Mutating a nanobody against a Bacillales GNAT family protein

The target was a GNAT family protein from Bacillales, possibly a single domain of it: MHPDYWGKGIATEVANLLVNFGFKELHLHRIYATCDPRNIGSAKVLNKVGMTQEGRLRDALLIKDGWRDSLVFGILQHEWELTSS

The starting nanobody, numbered sequentially rather than by an antibody scheme, was: QVQLVESGGGSVQAGGSLRLSCAASGSLSDFVLLAWFRQAPGKGREGVAVIVKRTFYADAVKGRFTISQDNAKNTLYLQMNSLKPEDTAMYYCAALSRSDVHGLPDFGILPNYWGQGTQVTVSS

A model of the two together, with the target as the first chain:
Amino acid sequence: MHPDYWGKGIATEVANLLVNFGFKELHLHRIYATCDPRNIGSAKVLNKVGMTQEGRLRDALLIKDGWRDSLVFGILQHEWELTSS
Amino acid sequence: QVQLVESGGGSVQAGGSLRLSCAASGSLSDFVLLAWFRQAPGKGREGVAVIVKRTFYADAVKGRFTISQDNAKNTLYLQMNSLKPEDTAMYYCAALSRSDVHGLPDFGILPNYWGQGTQVTVSS
Repeated sequence: MHPDYWGKGIATEVANLLVNFGFKELHLHRIYATCDPRNIGSAKVLNKVGMTQEGRLRDALLIKDGWRDSLVFGILQHEWELTSS
Repeated sequence: QVQLVESGGGSVQAGGSLRLSCAASGSLSDFVLLAWFRQAPGKGREGVAVIVKRTFYADAVKGRFTISQDNAKNTLYLQMNSLKPEDTAMYYCAALSRSDVHGLPDFGILPNYWGQGTQVTVSS
């Protein structure tokens, strides 16, 4: 299943809106996201919104074709302020 | 627990129109993201339209489909005009809760709430 169904520019813009909402309106300290290691487009989007890859979880998600790993990305509130101001 | 229920699917000739509805059991204001997805036979699920502060559309439906919401009725809509056989798919309503923004599992693919789907069939 390909996670970039929106086109790359749209996916990045939506991701920025969600991250901004979480920090600005929900006052979160940290936001995390996961994606399939084979989905290069999603990993690039997460990097573009300022997230850092923090690890790879083995057999984290069971889907119809078996288990898959998950890449884990995170961003901290103070990191978000440096990129958004 | 929020439930999303789609309706308005059916069969239509190419060039026709349909309007899909998605009734939410709770308030639409509880969601930061509202979307429509579709899955054609033998294909993967793909995004069609999304609302996050503003609207975004897949290239294949731009100018033909319109996503909208009625917060008073807790209902999300998809107006589909100039339908093509390629639009034949199961259509799903989907949402991401405001409270789940801290963790975005399976990012860029799947909101955390989904309806059961409504079938749209477009004949040539």

All structures and outcomes here are computed predictions, untested by experiment.

In round 1, the binder mutations V101→A/D106→E scored below the starting design, which remained the baseline. V101 had packed against target F21 and L26, and D106 had made a backbone hydrogen bond with target T34. The variant could not be placed reliably. Shrinking the valine or lengthening the acid may have loosened the fit of CDR3.

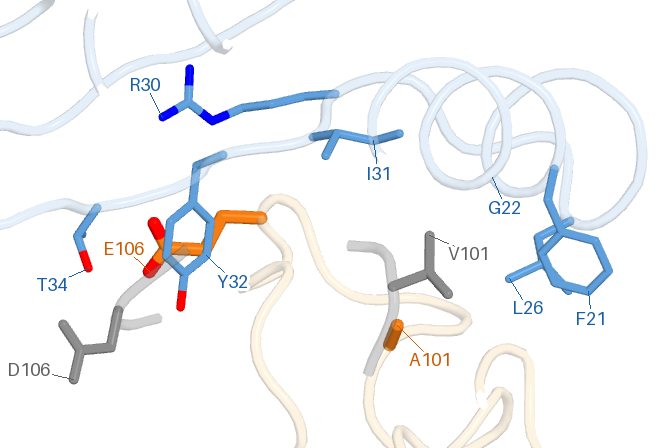
V101→A/D106→E overlaid on the baseline pose near target F21, L26 and T34, with old side chains gray, new ones orange and target residues blue. Only one of the repeated predictions is pictured each time, with dashes for its possible hydrogen bonds; the discussion ignores those that don't recur across predictions.

Round 2, L33→E/R98→H, scored about level with the baseline and was not kept. In CDR1, L33 had only grazed target V14 and L18, and glutamate still grazed L18. In CDR3, histidine lay against target F21 as arginine had, suggesting that this contact depended more on packing than on charge.

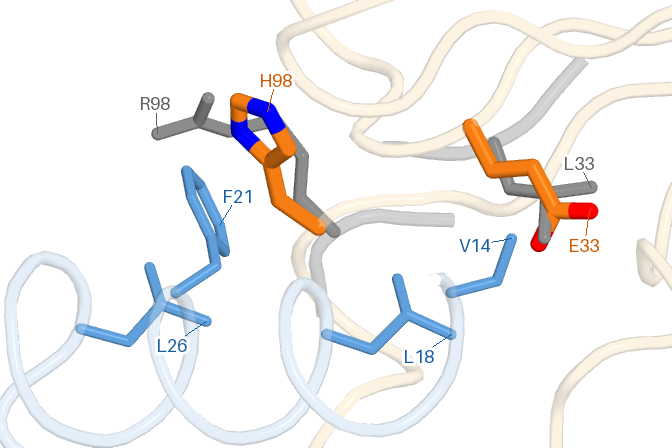
L33→E/R98→H with target V14, L18, F21 and L26.

F56→Y/L96→M, in round 3, scored far below the baseline. F56 in CDR2 had covered target I10, E13, V14 and L17, a largely nonpolar helical surface, while L96 in CDR3 had met target L18. No dependable pose emerged. Burying tyrosine's hydroxyl may have been costly, although the methionine could also have contributed.

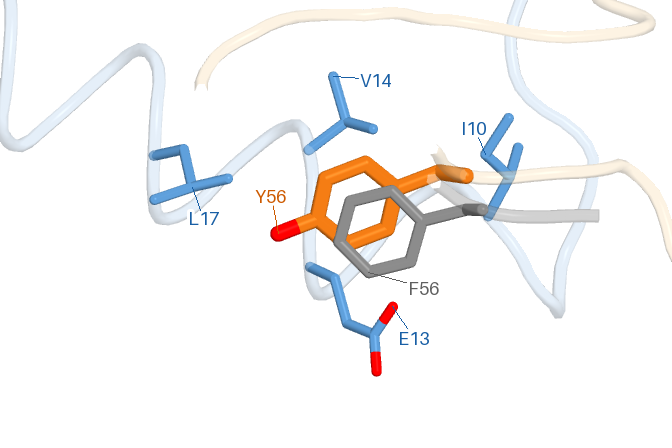
F56→Y with target I10, E13, V14 and L17.

Round 4 tried L96→S/G103→A, which scored much like the baseline and was set aside. Serine gave up the contact with target L18, while alanine's methyl group settled against target Y32, which glycine had hardly reached. Binder V52 also picked up L18, so the gains may have offset the loss.

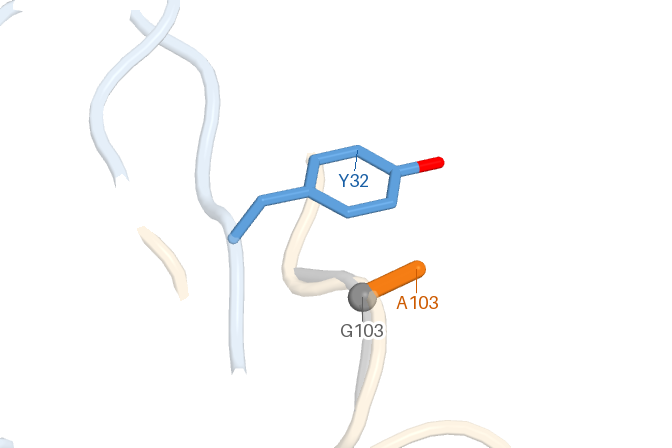
G103→A beside target Y32.

In round 5, L104→G/F107→Q fell far below the baseline. Both CDR3 residues had hydrogen-bonded, backbone to backbone, with a target strand. L104 had also packed on target A33, and F107 on target A15, A33, V45 and L46. The variant's position was uncertain, plausibly because flexible glycine and polar glutamine removed the hydrophobic support for that pairing.

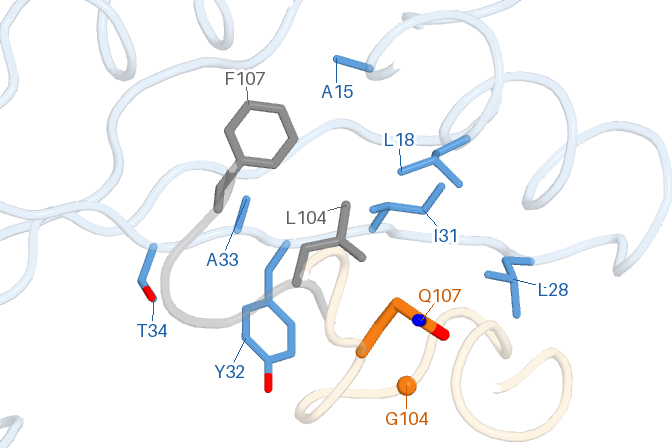
L104→G/F107→Q overlaid on the baseline pose near target A15, Y32, A33 and T34.

Round 6, H102→W/G103→Y, also scored far below the baseline. H102 had rested on target L28 and bonded to the backbone of target Y32, with G103 just alongside. The modelled complex became unreliable, perhaps because adjacent bulky rings crowded a stretch that lay close to the strand.

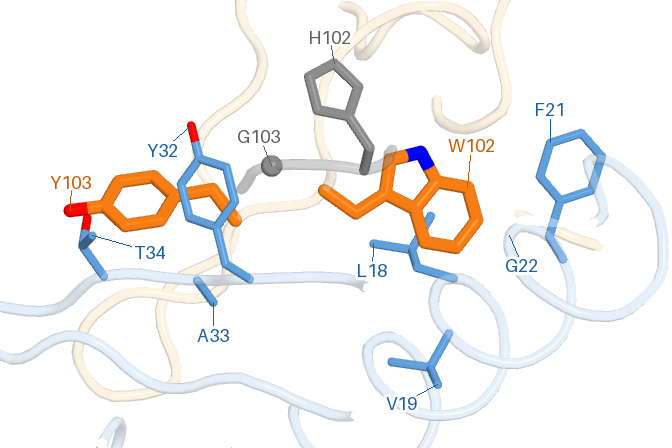
H102→W/G103→Y overlaid on the baseline pose near target F21, Y32 and A33.

With L104→V/D106→Q, round 7 scored below the baseline. The original residues had held the target strand from Y32 to T34, and the variant found no convincing placement. Valine may have been too short to replace leucine against target A33, or glutamine a poor substitute for the compact, charged aspartate.

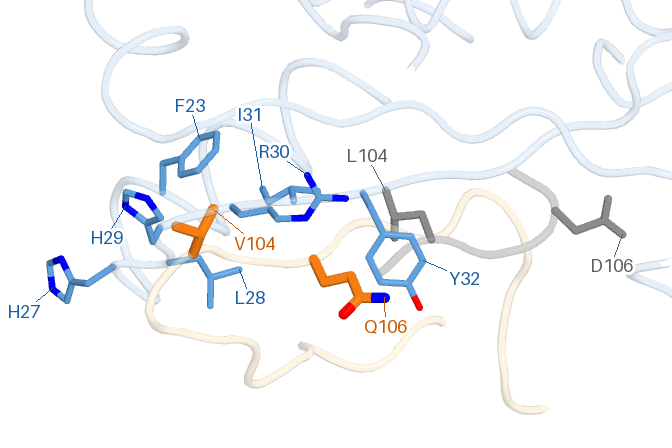
L104→V/D106→Q overlaid on the baseline pose near target R30, I31 and Y32.

L33→F/F56→S scored far below the baseline in round 8. Its pose was unresolved, but serine could hardly have covered the target helix from I10 to L17 as F56 had. The larger ring at binder position 33, formerly a marginal contact, may have added crowding.

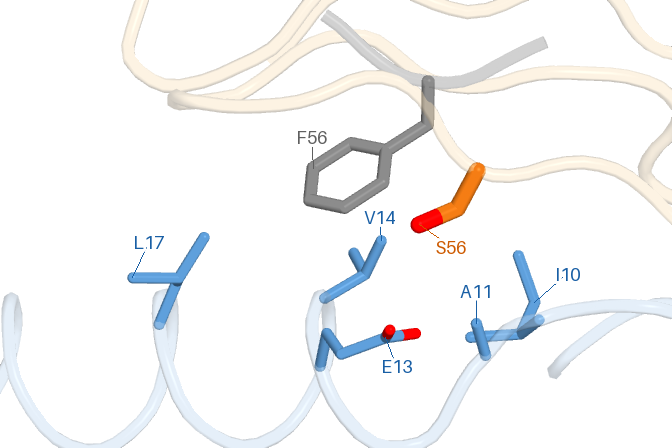
F56→S with target I10, E13, V14 and L17.

Round 9, L104→F/G108→E, scored above the baseline and replaced it. F104 preserved the backbone bonds to target Y32 and T34 and extended its packing from A33 to L18 and I31. Where G108 had made no lasting contact, glutamate met target H2 and C35 and hydrogen-bonded to the backbone of D36. Binder F107 also gained a backbone bond to target M1. Broader hydrophobic burial and a new polar anchor could each have helped.

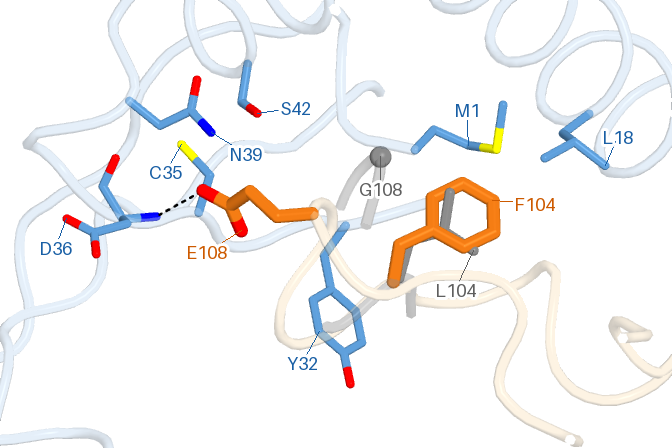
L104→F/G108→E with target M1, L18, Y32, C35 and D36.

In round 10, L33→Y/E108→S scored far below the new baseline. L33 had lightly touched target M1, V14 and L18, while E108 had reached target H2, C35 and D36. The variant had no trustworthy pose. Serine probably lacked glutamate's reach, but the earlier glycine had supported a pose, so the aromatic ring at position 33 was again a suspect.

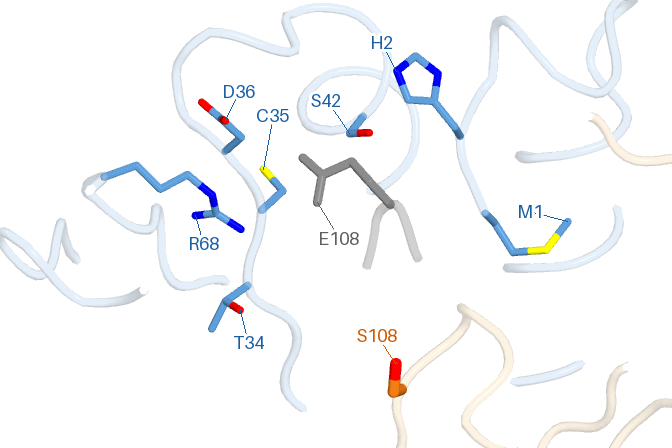
E108→S overlaid on the baseline pose near target H2, C35 and D36.

Round 11, L96→I/L110→T, left the score essentially unchanged and was not adopted. Isoleucine only brushed target L18, where leucine had packed. Threonine lost the packing and backbone bond that L110 in CDR3 had made with target M1, and binder F107 traded target A15 for S42. These losses did not explain the level result.

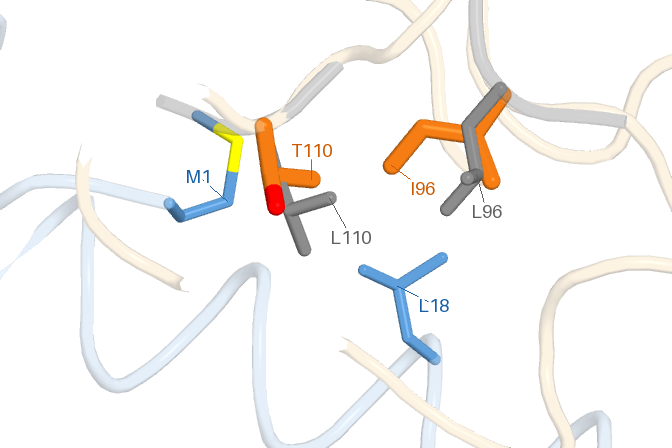
L96→I/L110→T with target M1 and L18.

L96→D/D106→Y, in round 12, scored far below the baseline and gave no reliable complex. D106 had by now added a salt bridge with target R68, which tyrosine could not reproduce. Aspartate at 96 would also have put a charge beside the nonpolar target L18. Either could have accounted for the drop.

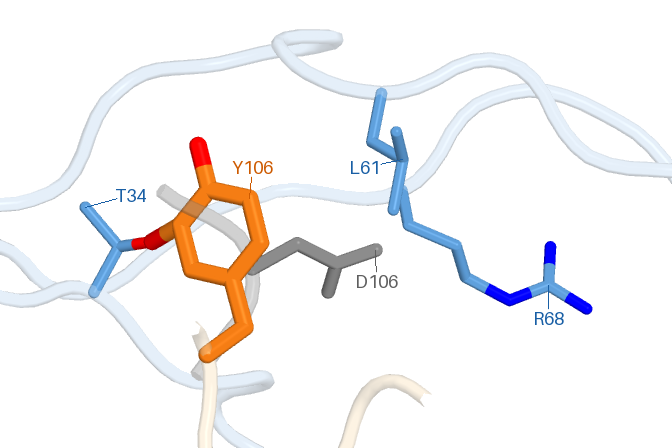
D106→Y with target T34, L61 and R68.

For round 13, F56→N/H102→L scored far below the baseline. The arrangement of the chains was uncertain, but polar asparagine was probably a poor match for the target helix that F56 had covered. Leucine may also have disturbed the contacts H102 had made with target L28 and Y32.

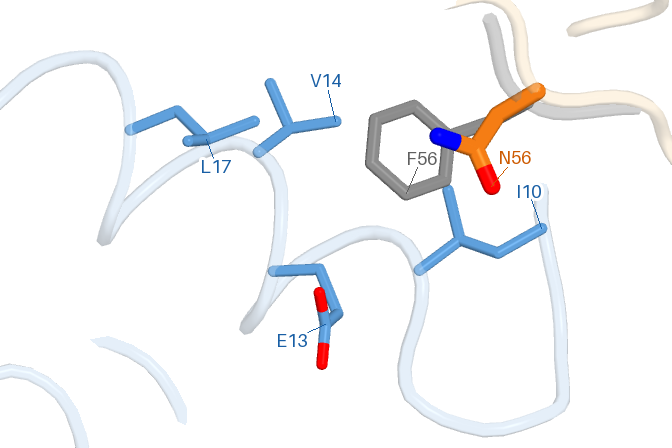
F56→N overlaid on the baseline pose near target I10, E13, V14 and L17.

Round 14 introduced L96→V/I109→G, which scored above the baseline and was carried forward. Valine no longer contacted target L18 consistently, and glycine at 109 in CDR3 skimmed target M1 as isoleucine had. Binder D106 gained a bond between its backbone and that of target T34, while binder H102 lost target L28. The contacts offered no clear explanation, though smaller residues may have let the loop settle.

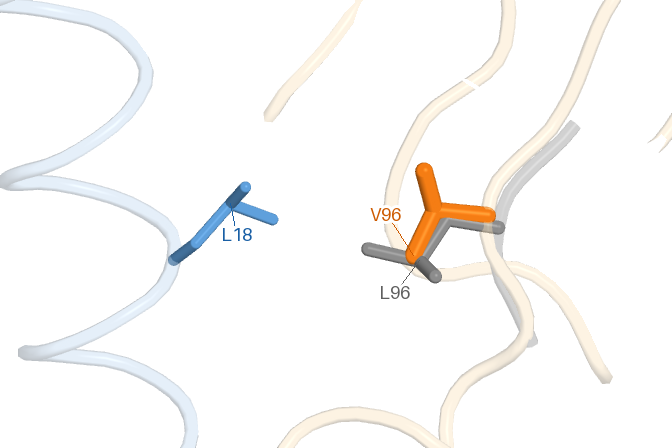
L96→V beside target L18.

In round 15, V32→W/H102→I scored far below the baseline. V32 in CDR1 had fitted against target L18 and F21, and H102 had paired with the backbone of target Y32. No credible pose remained. Tryptophan may have overfilled the valine's space, or branched isoleucine may have strained the pairing.

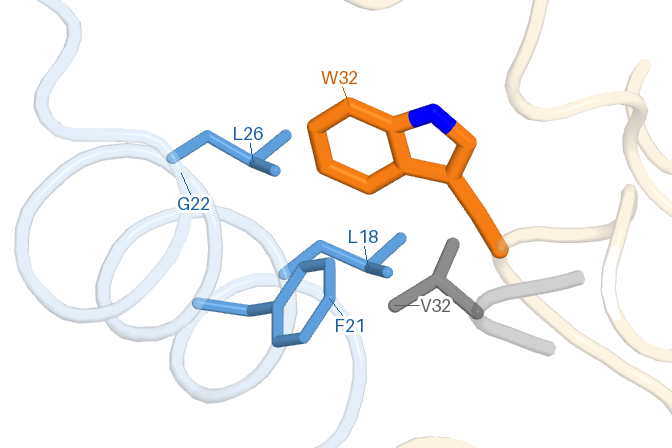
V32→W with target L18, F21, G22 and L26.

R98→K/F107→W scored above the baseline in round 16 and was kept. Lysine maintained the packing on target F21. Tryptophan retained the backbone bonds to target M1 and T34, packed on M1, A15, S42 and L46 while losing V45, and added a hydrogen bond to the M1 backbone, plausibly through its ring NH. Binder H102 regained target L28 and binder D106 reached target L61, although some packing elsewhere in CDR3 was lost. The tryptophan seemed the likelier contributor, but it was not tested alone.

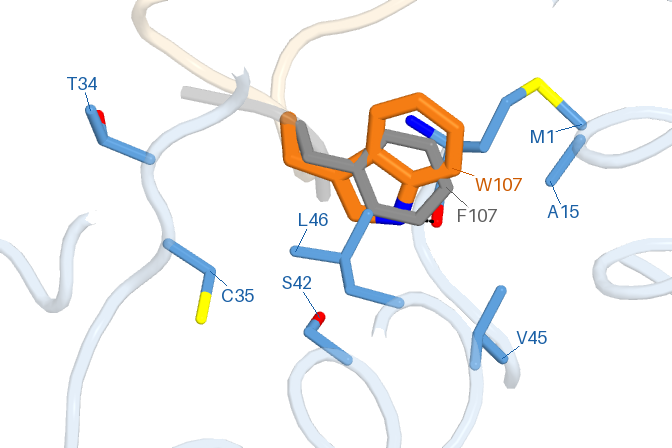
F107→W with target M1, A15, T34, S42, V45 and L46.

The best design, carrying L96→V/R98→K/L104→F/F107→W/G108→E/I109→G, scored far above the start and had a confidently predicted interface: QVQLVESGGGSVQAGGSLRLSCAASGSLSDFVLLAWFRQAPGKGREGVAVIVKRTFYADAVKGRFTISQDNAKNTLYLQMNSLKPEDTAMYYCAAVSKSDVHGFPDWEGLPNYWGQGTQVTVSS

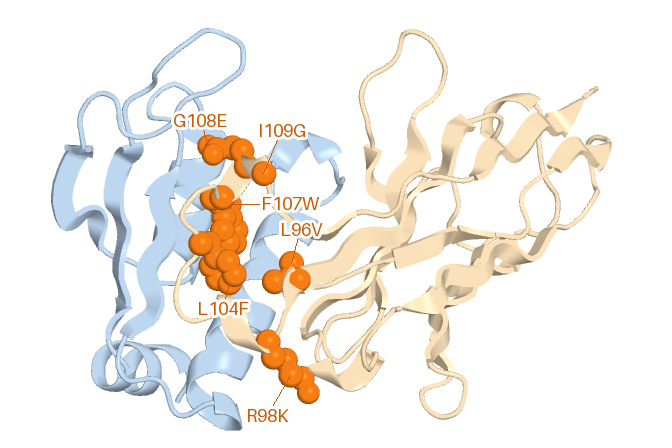
The final complex, with the target pale blue, the binder pale orange and the side chains that differ from the start as orange spheres.

The predictions favored a CDR3 that paired with the backbone of target Y32 and T34, supported by large hydrophobic side chains: binder F104 against target L18 and A33, and binder W107 against target M1, A15 and L46. They also favored binder H102 beside target L28, and the acidic D106 and E108, both modelled in salt bridges with target R68. On the target helix, binder F56 covered I10, V14 and L17, binder V32 met L18 and F21, and the unmutated K53 and R54 paired with target E25 and E13.

Because mutations came in pairs, the cautions are inferences. Every variant that replaced binder F56, H102 or D106 scored lower, as did those that shrank position 104, made 107 polar, or put aromatic bulk at 32, 33 or 103. Position 96 appeared to accept serine, isoleucine or valine, and 98 histidine or lysine, making them the more forgiving places to vary.